The target was an ATLF-like domain-containing protein.

Target sequence: MVHRTETLLEQFISHIPRNILVGSVEKMNQDAAFIFTDNSLVFYDGNPDDLGFYNPAKKNLIIQINHEGHILKKDEVINTLFHEFGHTVDDLLFDNISLEKEFNEIYEEEKDNITIEEYIKEDSVEFFGGVFGYLYSPNLQQREQIQREAPKTCEFIKNLVENYPSL

Starting minibinder sequence: NDFKDDDDLDNLDEEELSKRQKELTKVLGKKHGPEELAIIKIKAKALAKDGDKKKIIKILIKYV

All structures and binding effects described here were predicted by computation, and none was measured.

## Step 1: I39T

Binder I39, in helix 3, rested against target I13. With threonine there, the design ranked far worse than its parent, the starting sequence. The variant could not be placed reliably on the target, but a smaller, more polar side chain probably covered this hydrophobic spot poorly.

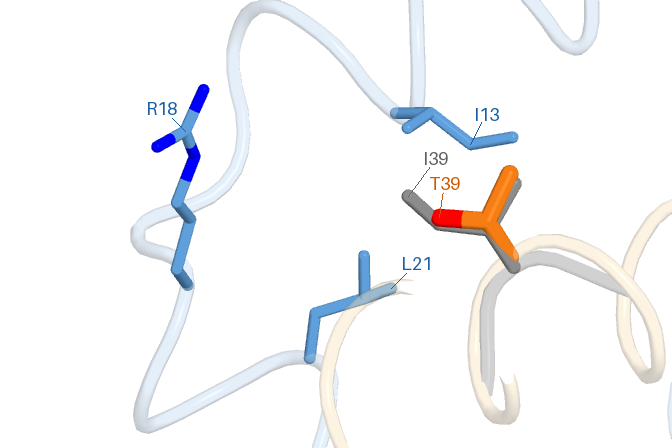
I39T near target I13, R18 and L21, with the old side chain gray, the new one orange and target residues blue. Dashes in these pictures mark polar contacts in a single prediction; a bond that most other predictions lack is treated as absent in the text.

## Step 2: K41F

In helix 3, binder K41 lay against target V25 and hydrogen-bonded to Q30. Predicted affinity decreased sharply with phenylalanine, and the binding geometry was uncertain. Lysine offers both a hydrocarbon stem and a polar tip, and the ring's inability to replace that tip may have mattered.

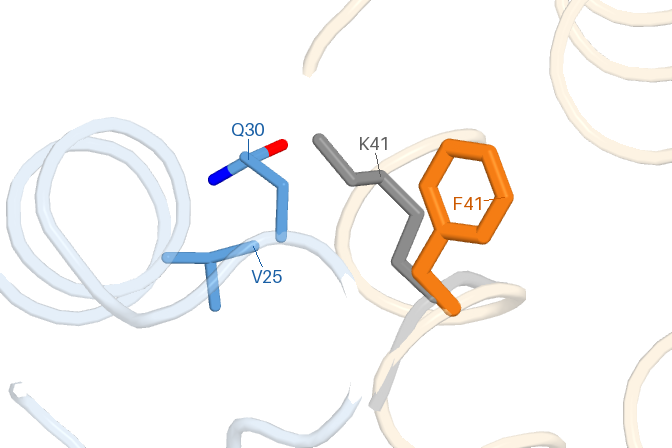
K41F beside target V25 and Q30.

## Step 3: I39H

Histidine replaced binder I39, the neighbor of target I13. The design ranked worse, with no dependable picture of its contacts. Like threonine, histidine is more polar than isoleucine, suggesting that the site favored an aliphatic side chain.

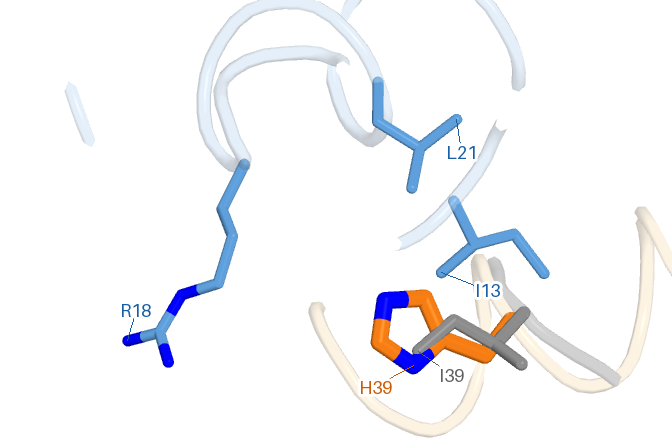
I39H with target I13, R18 and L21.

## Step 4: D50S

Binder D50, in the loop after helix 3, formed a backbone-to-backbone hydrogen bond with target F36 and further hydrogen bonds with T37 and Y44. Serine greatly reduced predicted binding and left the binder's placement in doubt. Being shorter and uncharged, it probably could not sustain aspartate's polar network.

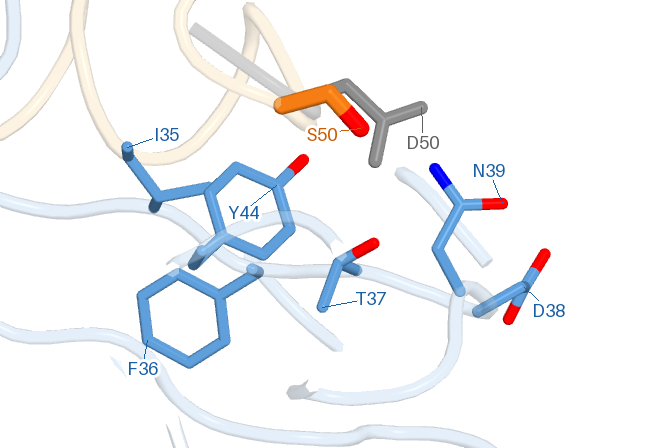
D50S overlaid on the parent's pose, near target F36, T37 and Y44.

## Step 5: K41P

This mutation put proline at binder K41, which touched target V25 and Q30. The variant ranked far worse, and no convincing complex emerged. Like phenylalanine, proline lacks lysine's hydrogen-bond donor, and it may also have distorted helix 3.

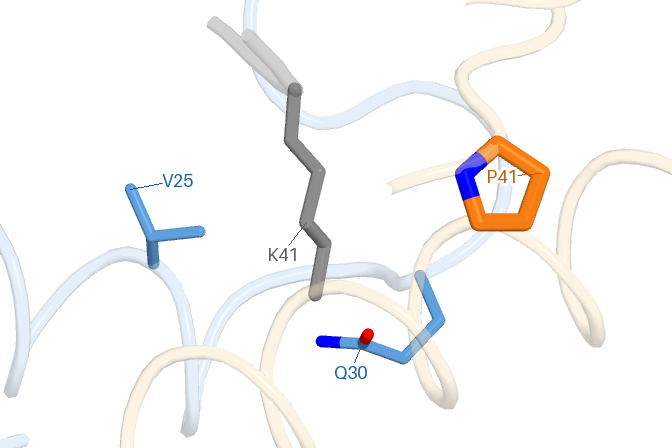
K41P superimposed on the parent's pose, with target V25 and Q30.

## Step 6: Q21E

From helix 2, binder Q21 hydrogen-bonded to the target backbone at Q30 and D31. Glutamate caused a large decrease in predicted affinity. Its contacts were unresolved, but it cannot donate hydrogen bonds as glutamine's amide does, and its charge may have repelled target D31.

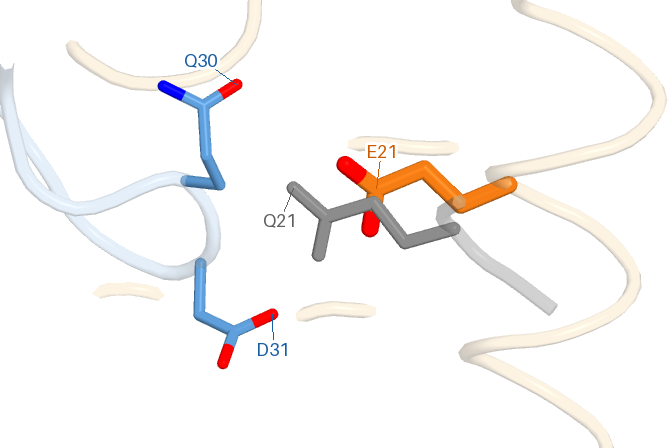
Q21E next to target Q30 and D31.

## Step 7: P34I

Binder P34, early in helix 3, contacted target L167. Predicted binding was reduced with isoleucine. The modelled complex was too uncertain to explain why, though proline often suits the beginning of a helix and may have served a structural role.

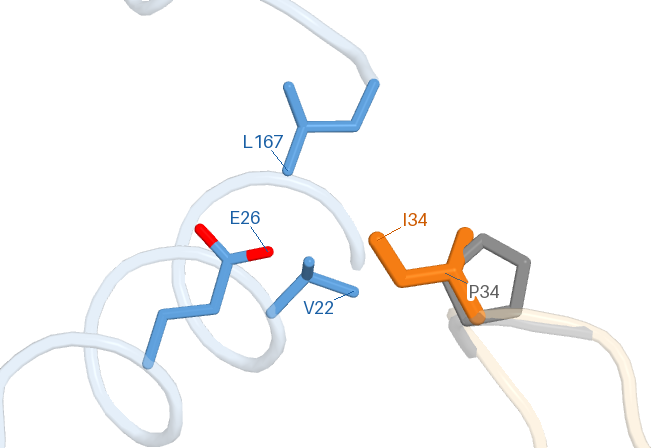
P34I with target V22, E26 and L167.

## Step 8: G51I

The binder's loop residue G51 only grazed target A32 and I35. The isoleucine variant ranked far worse and had no well-defined binding mode. A branched side chain may have crowded the target or restricted the loop carrying binder D50.

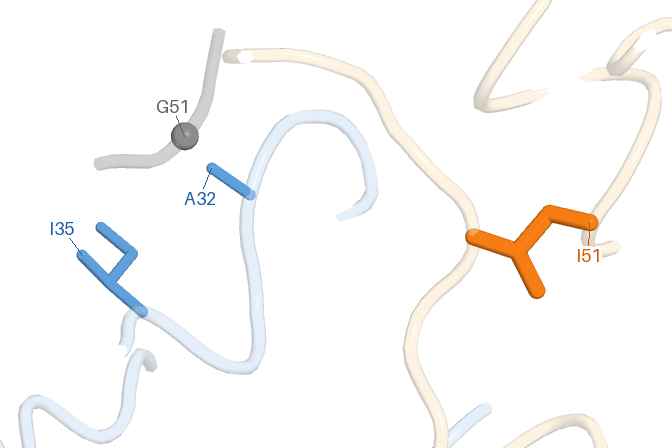
G51I laid onto the parent's pose, beside target A32 and I35.

## Step 9: K45L

Binder K45, in helix 3, hydrogen-bonded to the backbone of target Q30 and leaned on D31. Leucine improved predicted binding, and this design became the parent.

L45 lay against target A33 instead, while binder K53 lost its salt bridge to target D31. Nonpolar packing at this position apparently outweighed the lost polar contacts, perhaps because leucine is easier to shield from water than a charged lysine.

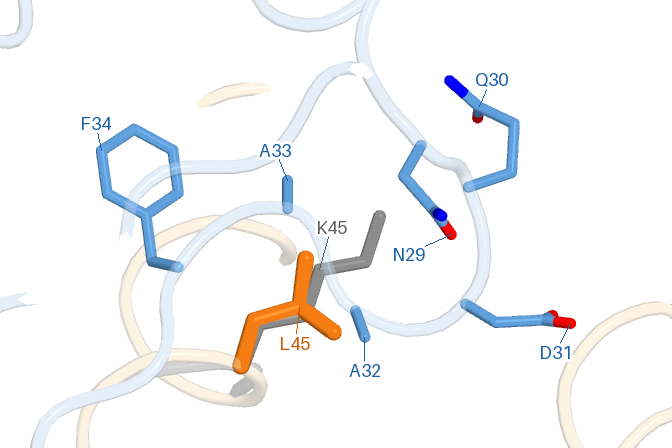
K45L along the target stretch from N29 to F34.

## Step 10: K43L, A46Q and D50S

In helix 3, binder K43 touched target I13, and binder A46 sat against target L9 and F36. The binder's D50 hydrogen-bonded to target F36, T37 and Y44. Together, the three mutations greatly reduced predicted binding relative to the K45L parent.

No trustworthy contacts could be assigned. D50S had been damaging alone and could have sufficed here, so the effects of the other two remained unknown.

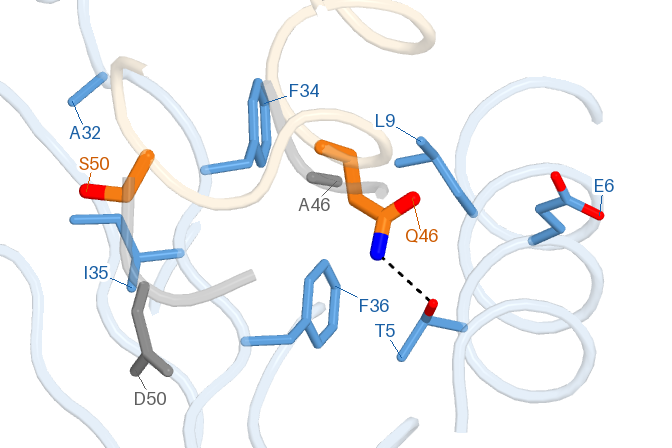
A46Q and D50S, with target residues including L9, F34 and F36.

## Step 11: K43E

Glutamate replaced binder K43, reversing the charge of a side chain that lay on target I13. Predicted affinity decreased. E43 contacted target L9 instead, so losing the I13 contact may have been costly, as may adding negative charge beside a target helix bearing acidic residues such as E6.

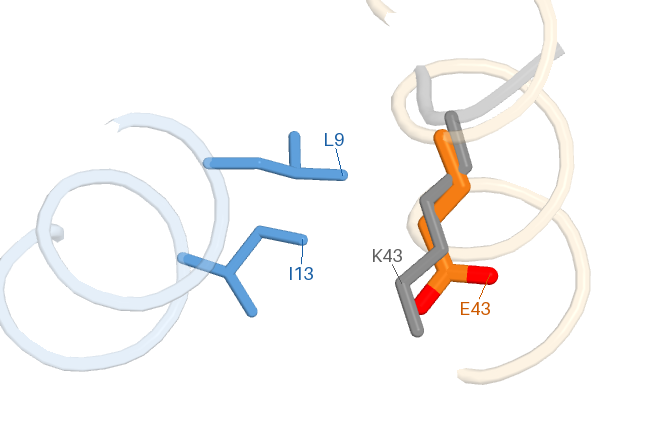
K43E beside target L9 and I13.

## Step 12: S18D, V27K and A46K

In binder helix 2, S18 hydrogen-bonded to target D31, while V27 had no persistent target partner. Binder A46 faced target L9 and F36. The combination ranked far worse than the parent.

Its position on the target was unclear. Aspartate might have repelled target D31, and lysine might have been too long and charged for alanine's hydrophobic surroundings, but neither was tested alone.

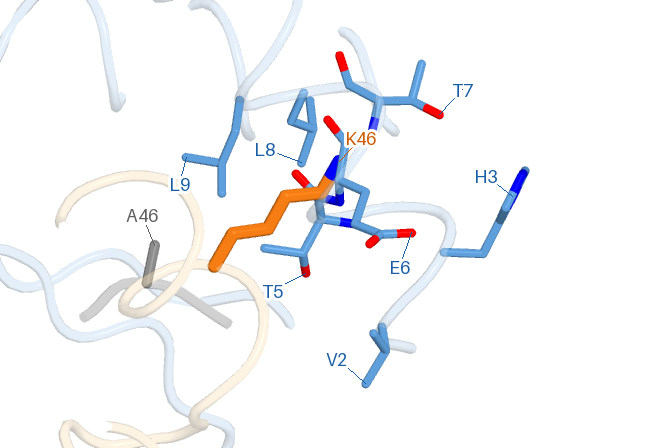
A46K overlaid on the parent's pose, near target T5, E6 and L9.

## Step 13: A38W, L45V and K53Y

Binder A38, in helix 3, met target V22 and V25. Binder L45 touched target A33, and binder K53, in helix 4, touched target D31. Predicted affinity fell steeply when all three were mutated.

The prediction gave no reliable arrangement of the two chains. Tryptophan may have overfilled the space beside the target valines, although valine's shorter reach or the removal of lysine's charge could also have contributed.

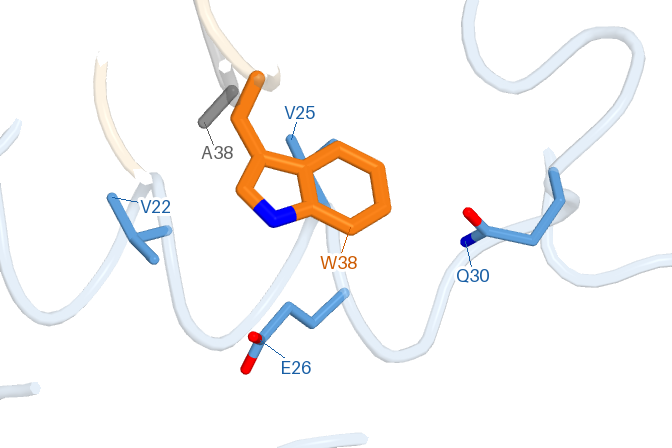
A38W with target V22, V25, E26 and Q30.

## Step 14: I39R

Arginine took the place of binder I39 against target I13. Predicted binding was greatly reduced, and the new contacts could not be established. Three polar or charged replacements of different sizes had now ranked below isoleucine, consistent with a need for compact hydrophobic packing.

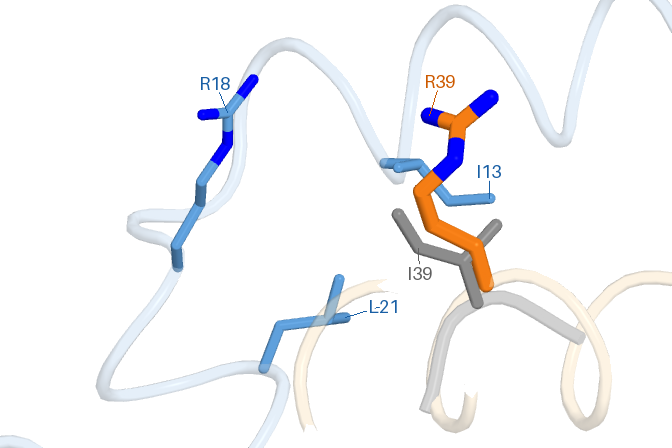
I39R near target I13, R18 and L21.

## Step 15: A46G

This mutation removed the methyl group of binder A46, which rested on target L9 and F36. The design ranked better and became the parent, carrying both K45L and A46G.

G46 only brushed target T5, L9 and F36, but binder I42, one helical turn away, gained contacts with target F12 and I13. Glycine usually costs some helix stability, yet here it may have let the helix settle closer and engage I42 more fully.

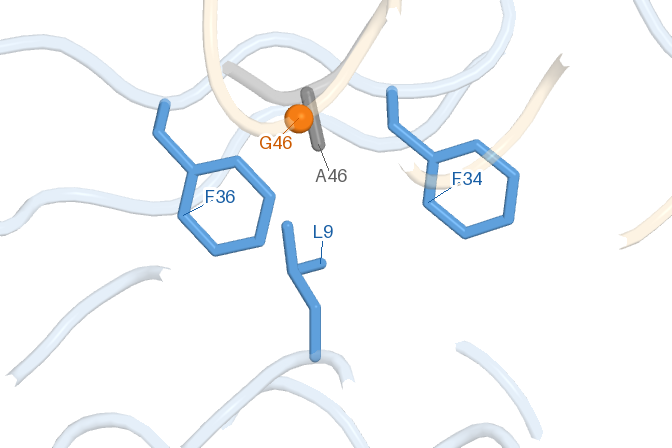
A46G facing target L9, F34 and F36.

## Step 16: P34F, D50H and K53Y

In this parent, binder P34 made only glancing contact with target V22, E26 and L167. Binder D50 hydrogen-bonded to target F36, T37, N39 and Y44, and binder K53 lay against target D31. The triple mutant ranked far worse.

No credible binding mode was found. Disruption of the D50 network would fit the result for D50S, but the three effects could not be separated.

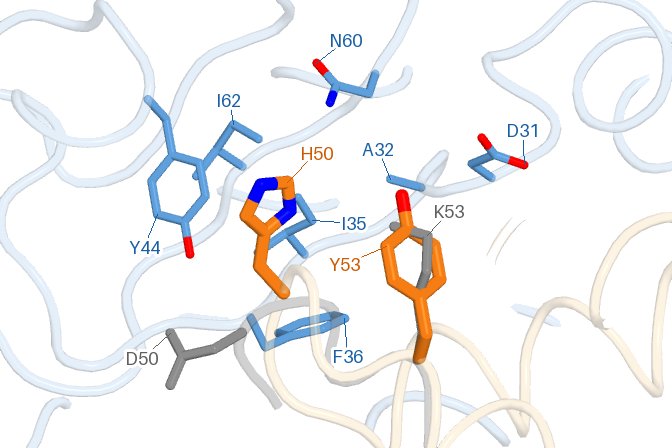
D50H and K53Y superimposed on the parent's pose, with target residues including D31, F36 and Y44.

## Step 17: T25I, L45Y and I61K

Binder T25 in helix 2 and I61 in helix 4 had no lasting target contacts, while binder L45 sat against target A33 and F34. Predicted affinity increased, and all three mutations were kept.

Y45 lay along the target from Q30 through F34 and hydrogen-bonded to the Q30 backbone. Binder I25 lightly touched target Q30, and binder K61 made no consistent contact. Tyrosine plausibly combined leucine's packing with the original lysine's hydrogen bonding, but the gain could be assigned only to the three mutations together.

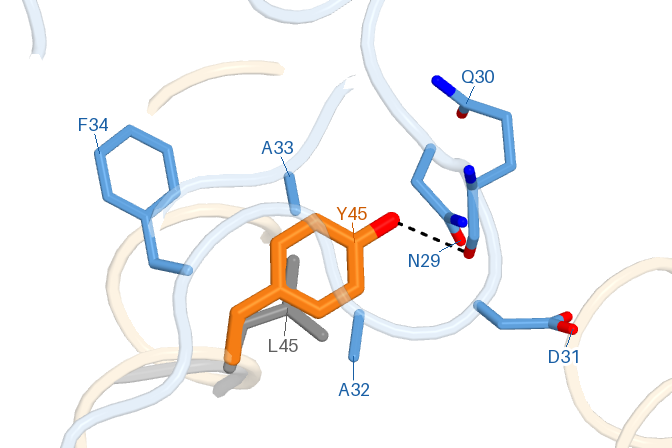
L45Y alongside target N29 through F34.

## The best design and what the target favored

The design from step 17 was the best overall and ranked far better than the start, with a confidently predicted interface. It carried T25I, K45Y (by way of leucine), A46G and I61K.

Final sequence: NDFKDDDDLDNLDEEELSKRQKELIKVLGKKHGPEELAIIKIKAYGLAKDGDKKKIIKILKKYV

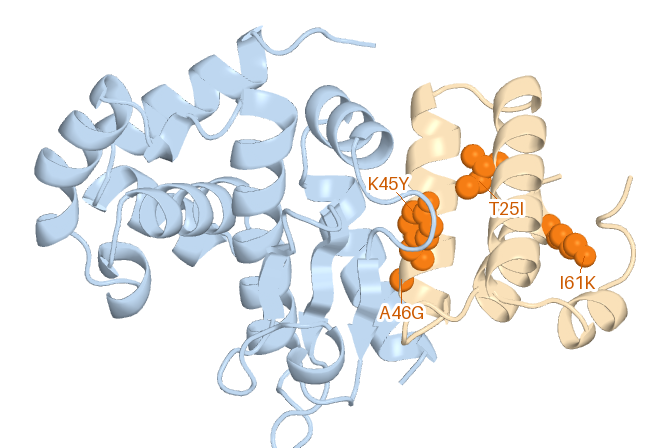
The whole final complex, with the target pale blue, the binder pale orange and side chains that differ from the start as orange spheres.

The predictions favored a hydrophobic face on binder helix 3. At its center, I42 contacted target F12, I13, L21, V25 and F34, though it was never mutated. Binder position 39 did best as isoleucine, and position 46 as glycine, which seemed to allow closer packing. Position 45 preferred leucine to lysine, and the best design had tyrosine there, offering both a broad ring and a hydrogen-bond donor. Alanine fitted at binder position 38, against target V22 and V25.

Around that face, the predictions favored keeping the binder's polar contacts: Q21 and K41 at the target's Q30 loop, and D50 at target F36, T37, N39 and Y44. They also favored lysine at binder position 43, proline at 34 and glycine at 51. Binder E35 and K49 formed salt bridges with target R18 and D38, respectively, but their importance was untested.

The predictions argued against polar replacements at binder position 39, acids at 21 or 43, phenylalanine or proline at 41, serine at 50 and a bulky residue at 51. Large side chains at 38 or 46 also looked risky, although that evidence came only from combined mutations.